Mutations in a minibinder against a bacterial MarR-type protein

The starting design was a 64-residue, three-helix minibinder modelled against a bacterial HTH MarR-type domain-containing protein.

Target sequence: MSKIIALLAHYPPYQLVHAAEMLRDTFEQFYEQRYQLTVPQWRLMMVLGPNYPISQKELVEASGMDKVRISREIRRLVEKGIIFTESSEQDKRISLVSLTNAGQALFLQLKSEAGSWQHTLTDYLPSESREAIRQHLHSVSAAIEQLQSLDREK

Starting design: MPSDKEALRRLARILKRMQRIVEESNDPEFRDFYDALGDAFFFLASLLGLSPEEVSKIFREVRS

Co-folded model of the target and the binder:
Amino acid sequence: MSKIIALLAHYPPYQLVHAAEMLRDTFEQFYEQRYQLTVPQWRLMMVLGPNYPISQKELVEASGMDKVRISREIRRLVEKGIIFTESSEQDKRISLVSLTNAGQALFLQLKSEAGSWQHTLTDYLPSESREAIRQHLHSVSAAIEQLQSLDREK
Amino acid sequence: MPSDKEALRRLARILKRMQRIVEESNDPEFRDFYDALGDAFFFLASLLGLSPEEVSKIFREVRS
């Protein structure tokens, strides 16, 4: 398994990663001016907003971002006054994350606009382009599964 | 042919395994790739019609 992941790191599907980086940069350019949020901050808000207080461990599990990235973005959102942290009463080693009043207002704006962002993407992408992206996803997914299968047969 | 959700679940499993490697190492190129692939997952899921809640559910359900 780790050999397969190391190989993917050196020979990633260039077109898929490049397209994702362009979409990320466009999202940040478009929405950062309006909301002062990067993509990882937006992703964190979407996990946190419906259900807080929540532990940093649960944010890592639900977001697909690692603890270093989550810890960094928590600090940045605390600096913006969007979230705050506090120790759990049950276990002081556990850090809990919550929205501030400003954070709650921001989340409601993001939630109401999440469907609008999705509609905007689908309106500007022809069905042909969406199908090509789907095919790339399936090709990458199948290649990963095949490599995992070969690794297990040893 | 697997569904779009199943293809996304396969990618999420790999991301979870990469997460452990990133947490244990100081390889900035691997971190950049992991971060980019995670962001790509989010945008691919959105383009395929999944809500952020459905994305979170996938990450909670998959094993590394």

Binder helix 1 ran past the target's C-terminal helix and its N-terminus. Helix 2 laid aromatic and aliphatic side chains against the target and paired acidic groups with its arginines, while helix 3 lay by target M46 and A62 to G64. All structures and outcomes were computed, not measured. Each mutant was made from, and compared with, the best design so far, called the template.

1. D to L at position 4 and R to A at position 10 gave a large predicted loss. In helix 1, D4 had formed a salt bridge with target R134 and a hydrogen bond to target H138, and R10 a salt bridge with target E145. The uncharged replacements only grazed the target. Losing these polar pairs was the likely cost, though neither mutation was tested alone.

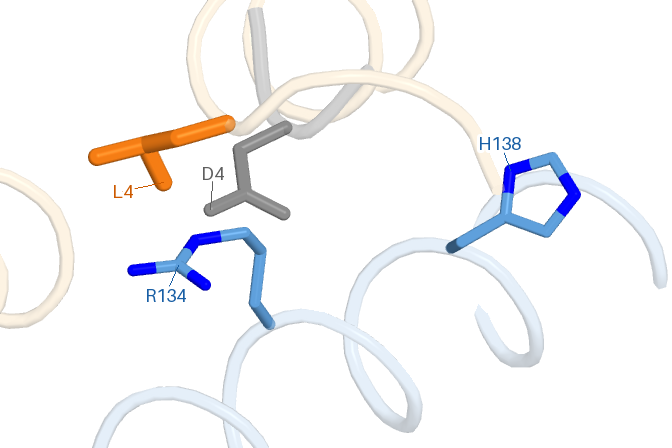
D to L at position 4 beside target R134 and H138, with the old side chain gray, the new one orange and target residues blue. Here and below, any dashes link polar atoms that lie close in one sampled model; the text counts only contacts that most of the models share.

2. With R to Y at position 17 and D to R at position 39, predicted affinity fell sharply. R17 had rested against target M1 and I5, and D39 had bridged target R43 and R69. The mutant could not be placed reliably, so its contacts were unknown. Repulsion between arginines was plausible, but the tyrosine may have contributed.

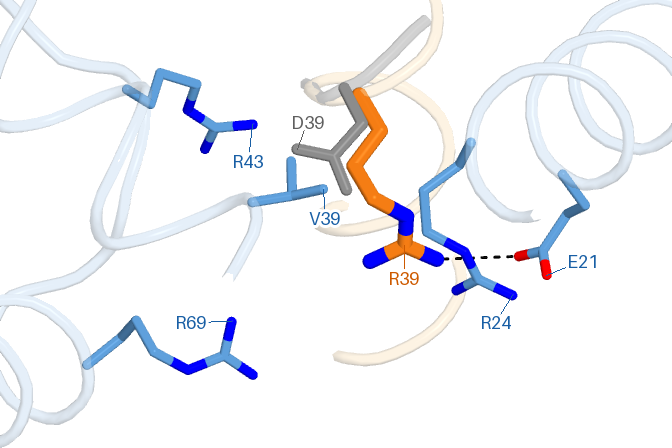
D to R at position 39, with target E21, R24, V39, R43 and R69.

3. The mutant with M to I at position 18 and G to L at position 38 was expected to be a weaker binder. I18 lost the methionine's contact with target I5, as did binder R17 and F30. L38, in helix 2, reached target R43, G64 and M65, where glycine had only brushed R43. The added contact apparently did not offset the losses or the extra bulk.

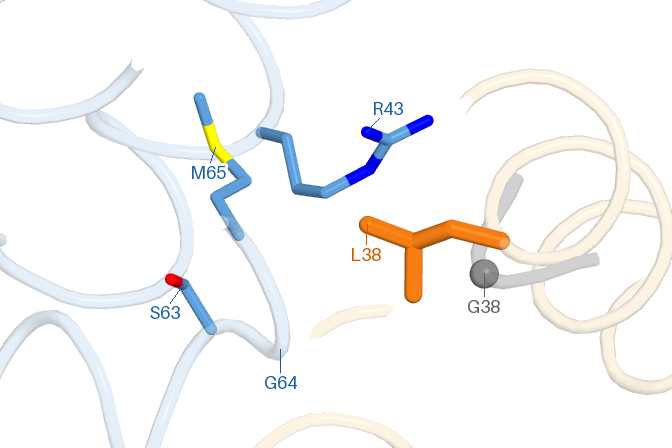
G to L at position 38, with target R43, S63, G64 and M65.

4. F to W at position 42 produced a predicted gain. The phenylalanine in helix 2 had lain against the target's W42 and R43. Tryptophan kept these partners, extended to target M46, V47 and S63, and hydrogen-bonded to the S63 backbone. The larger ring probably filled the site better while offering an NH donor that phenylalanine lacks. This mutant became the template.

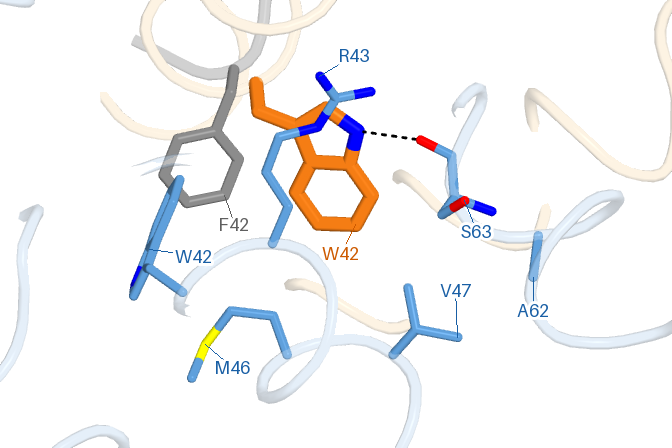
F to W at position 42, with target W42, R43, M46, V47, A62 and S63.

5. Predicted binding was weaker after V to A at position 22 and F to Y at position 30. V22 had hardly reached target D66, and alanine made no lasting contact. Y30 kept target I5 but lost A9, while binder M18 and I21 slipped off I5. A hydroxyl may have suited this nonpolar patch poorly, although the mutations were not separated.

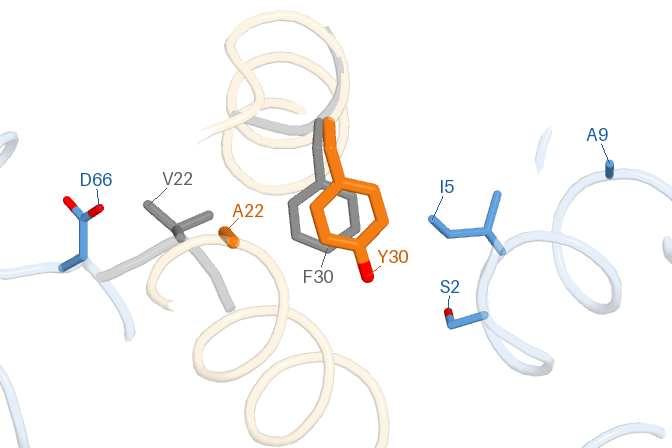
F to Y at position 30 and V to A at position 22, with target S2, I5, A9 and D66.

6. G to Q at position 38 was expected to hurt considerably. Unlike glycine, glutamine hydrogen-bonded to target R43 and the G64 backbone, while binder F43 lost target W42 and binder E53 lost target P50. The new bonds did not explain the result. Together with mutant 3, it suggested that a side chain here disturbed the fit nearby.

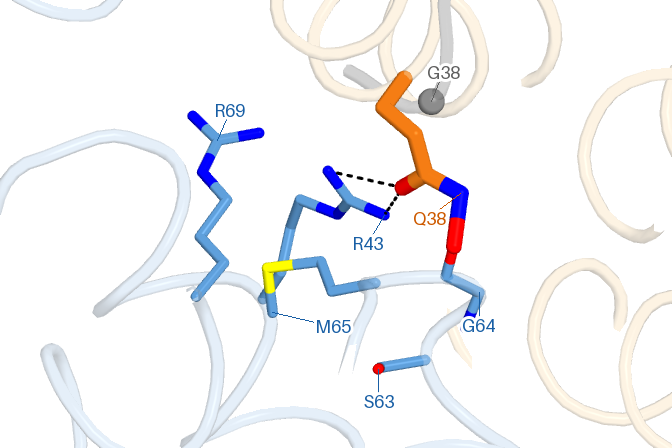
G to Q at position 38, with target R43, S63, G64, M65 and R69.

7. L to I at position 44 left predicted affinity about level. Leucine in helix 2 had touched target L16, and isoleucine added target I133 and L137, while binder F30 lost target A9. The nonpolar site seemed to accept either isomer, and the template was retained.

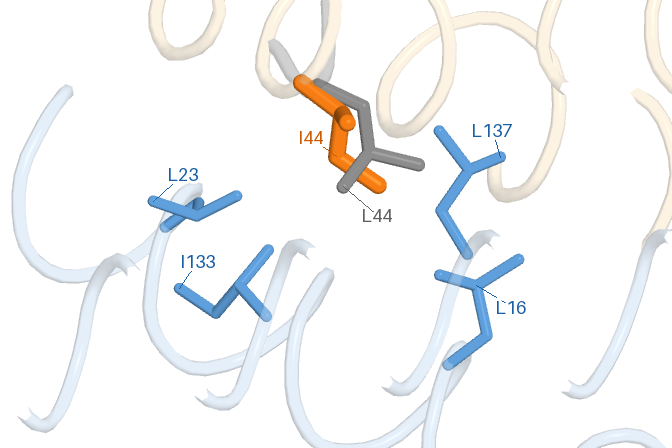
L to I at position 44, with target L16, L23, I133 and L137.

8. D to Y at position 4, combined with P to V at position 52, brought a large predicted loss. D4 had engaged target R134 and H138, and P52, in helix 3, had rested on target M46. No dependable complex emerged. As in mutant 1, the aspartate's charge was gone, but the loss could not be assigned to either position.

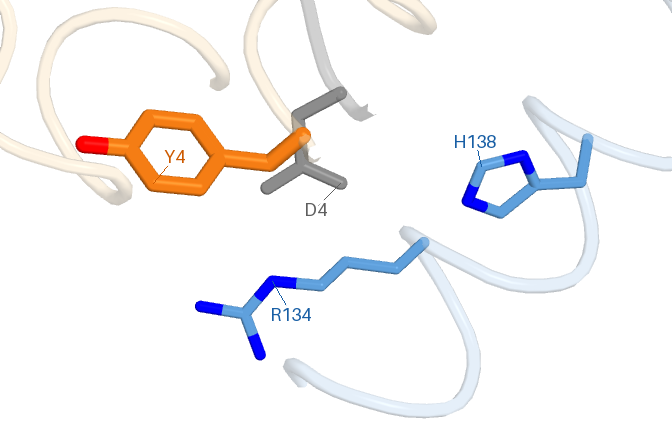
D to Y at position 4, with target R134 and H138.

9. S to M at position 46 and F to V at position 59 made predicted binding much weaker. S46 had sat against target W117, whereas methionine met target W42 and Q118. In helix 3, F59 had covered target A62, S63 and G64, which valine scarcely reached. Losing the broad ring probably mattered, though the methionine could have shared the blame.

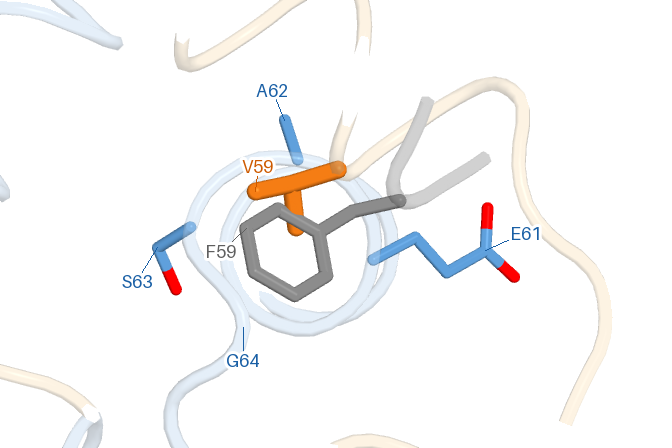
F to V at position 59, with target E61, A62, S63 and G64.

10. With F to M at position 43 and L to I at position 44, predicted affinity rose. M43 kept the ring's contacts with target L23, R24, F27, V39 and W117, gave up target W42, and gained a backbone hydrogen bond with W117. I44 exchanged target L16 for L23 and I133. Since I44 alone had been neutral, the flexible methionine probably supplied the gain, perhaps by fitting better beside its new neighbour. Both mutations entered the template.

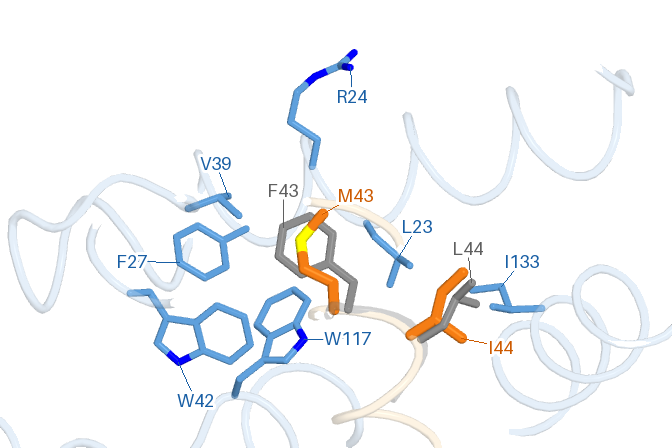
F to M at position 43 and L to I at position 44, with target L23, R24, F27, V39, W42, W117 and I133.

11. L to I at position 47 made no clear difference to predicted binding. Isoleucine kept target L121, R130 and I133 and added L23, but binder S46 lost its backbone hydrogen bond with target Q118. These changes may have cancelled, and leucine stayed in the template.

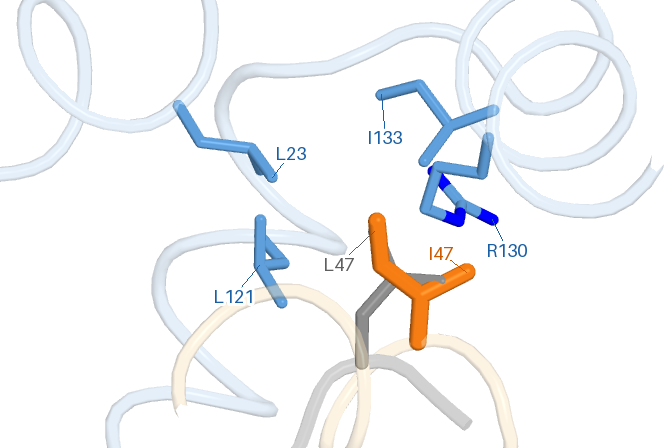
L to I at position 47, with target L23, L121, R130 and I133.

12. F to H at position 30 was expected to give a weaker binder. Phenylalanine had covered target I5 and A9, whereas the smaller, more polar histidine held no stable contact. This agreed with the tyrosine of mutant 5 in suggesting that the patch preferred a wholly nonpolar ring.

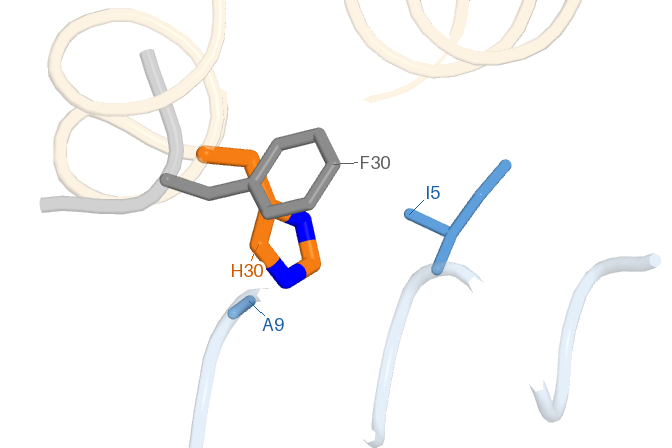
F to H at position 30, with target I5 and A9.

13. After E to D at position 23, predicted affinity was essentially unchanged. Glutamate in helix 1 had only skimmed target D66, and aspartate brought its negative charge near that acid. Binder K16 meanwhile traded a hydrogen bond to the backbone of target E61 for a salt bridge with it, possibly offsetting any repulsion. The mutation was not kept.

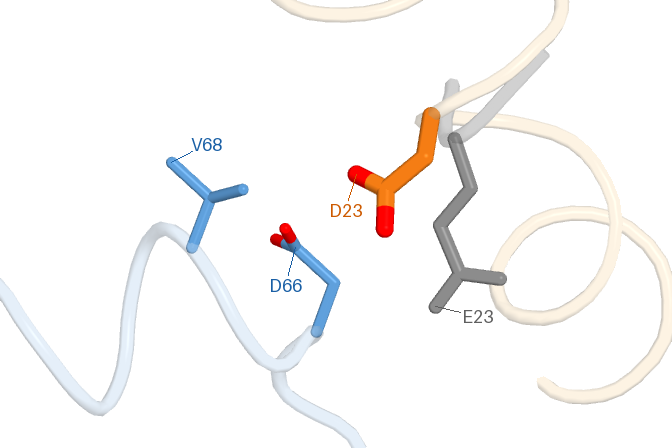
E to D at position 23, with target D66 and V68.

14. F to W at position 33 was expected neither to help nor to hurt. Phenylalanine in helix 2 had met target L8, A9 and P12. Tryptophan kept A9 and P12, reached target V17 and hydrogen-bonded to the L8 backbone, but binder K16 and M18 lost their links to target E61 and I5. Either ring seemed acceptable, and the template stood.

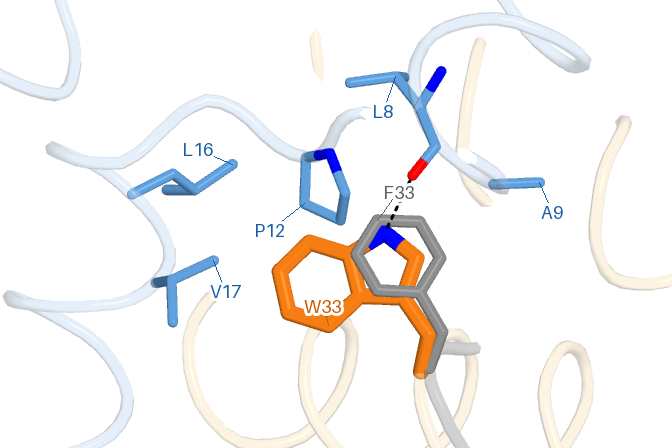
F to W at position 33, with target L8, A9, P12, L16 and V17.

15. Predicted affinity fell with P to I at position 52. Isoleucine kept the proline's contact with target M46 and added target F107, although binder E53 lost target P50. Contacts alone did not account for the loss. Proline may have shaped the start of helix 3, which would also fit the valine result in mutant 8.

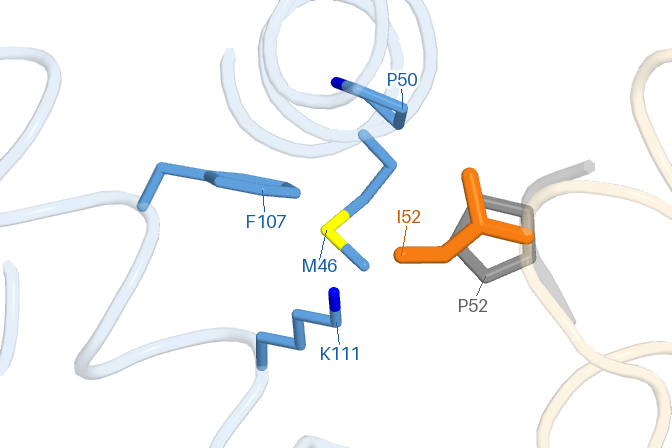
P to I at position 52, with target M46, P50, F107 and K111.

16. I to D at position 14 and R to S at position 31 led to a large predicted loss. I14 had lain against target M1 and I144. Aspartate stayed by I144 and hydrogen-bonded to target Y11 and Q148, but binder R17, M18 and I21 all left target I5. S31 reduced a salt bridge with target D66 to a hydrogen bond. Either a charge in nonpolar surroundings or the missing ion pair could have been responsible.

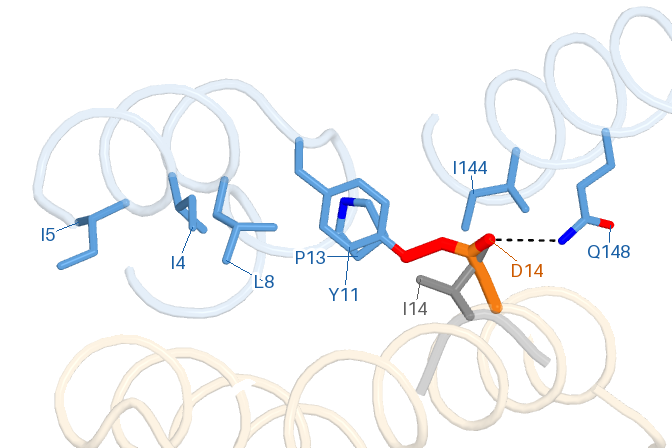
I to D at position 14, with target I4, I5, L8, Y11, P13, I144 and Q148.

17. L to W at position 48 was expected to yield a far weaker binder. Both side chains, at the end of helix 2, touched target R134. Elsewhere, binder K16, R17 and F30 lost contacts with target E61, I5 and A9, while others formed. The local contacts gave no explanation, though the bulky ring may have shifted the binder.

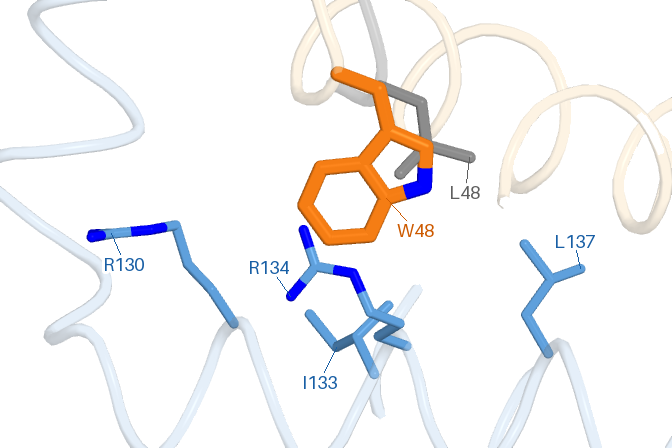
L to W at position 48, with target R130, I133, R134 and L137.

The best design was mutant 10, carrying F to W at position 42, F to M at position 43 and L to I at position 44. Its interface was confidently modelled, and its predicted binding was much stronger than that of the starting design.

Final design: MPSDKEALRRLARILKRMQRIVEESNDPEFRDFYDALGDAFWMIASLLGLSPEEVSKIFREVRS

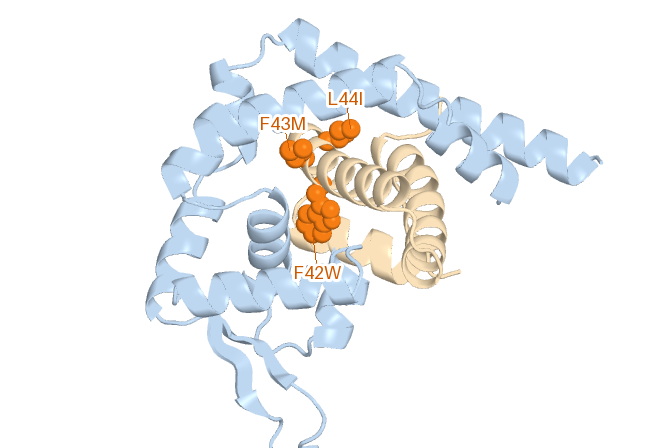
The final complex, with the target pale blue, the binder pale orange and the side chains that differ from the start as orange spheres.

The predictions favored an interface centred on binder helix 2: tryptophan at position 42 to reach target V47 and the S63 backbone, methionine at 43 among target L23, F27 and W117, and leucine or isoleucine at 44 and 47. They also favored phenylalanine at 30 over target I5 and A9, a large aromatic ring at 33, glycine at 38 and proline at 52. Paired mutations gave less certain support for acids at binder positions 4 and 39 facing target arginines, arginines at 10 and 31 facing target E145 and D66, and nonpolar bulk at 14 and 59. They argued against polar rings at 30, added bulk at 38 or 48, and accepting a mutation merely because it made new contacts.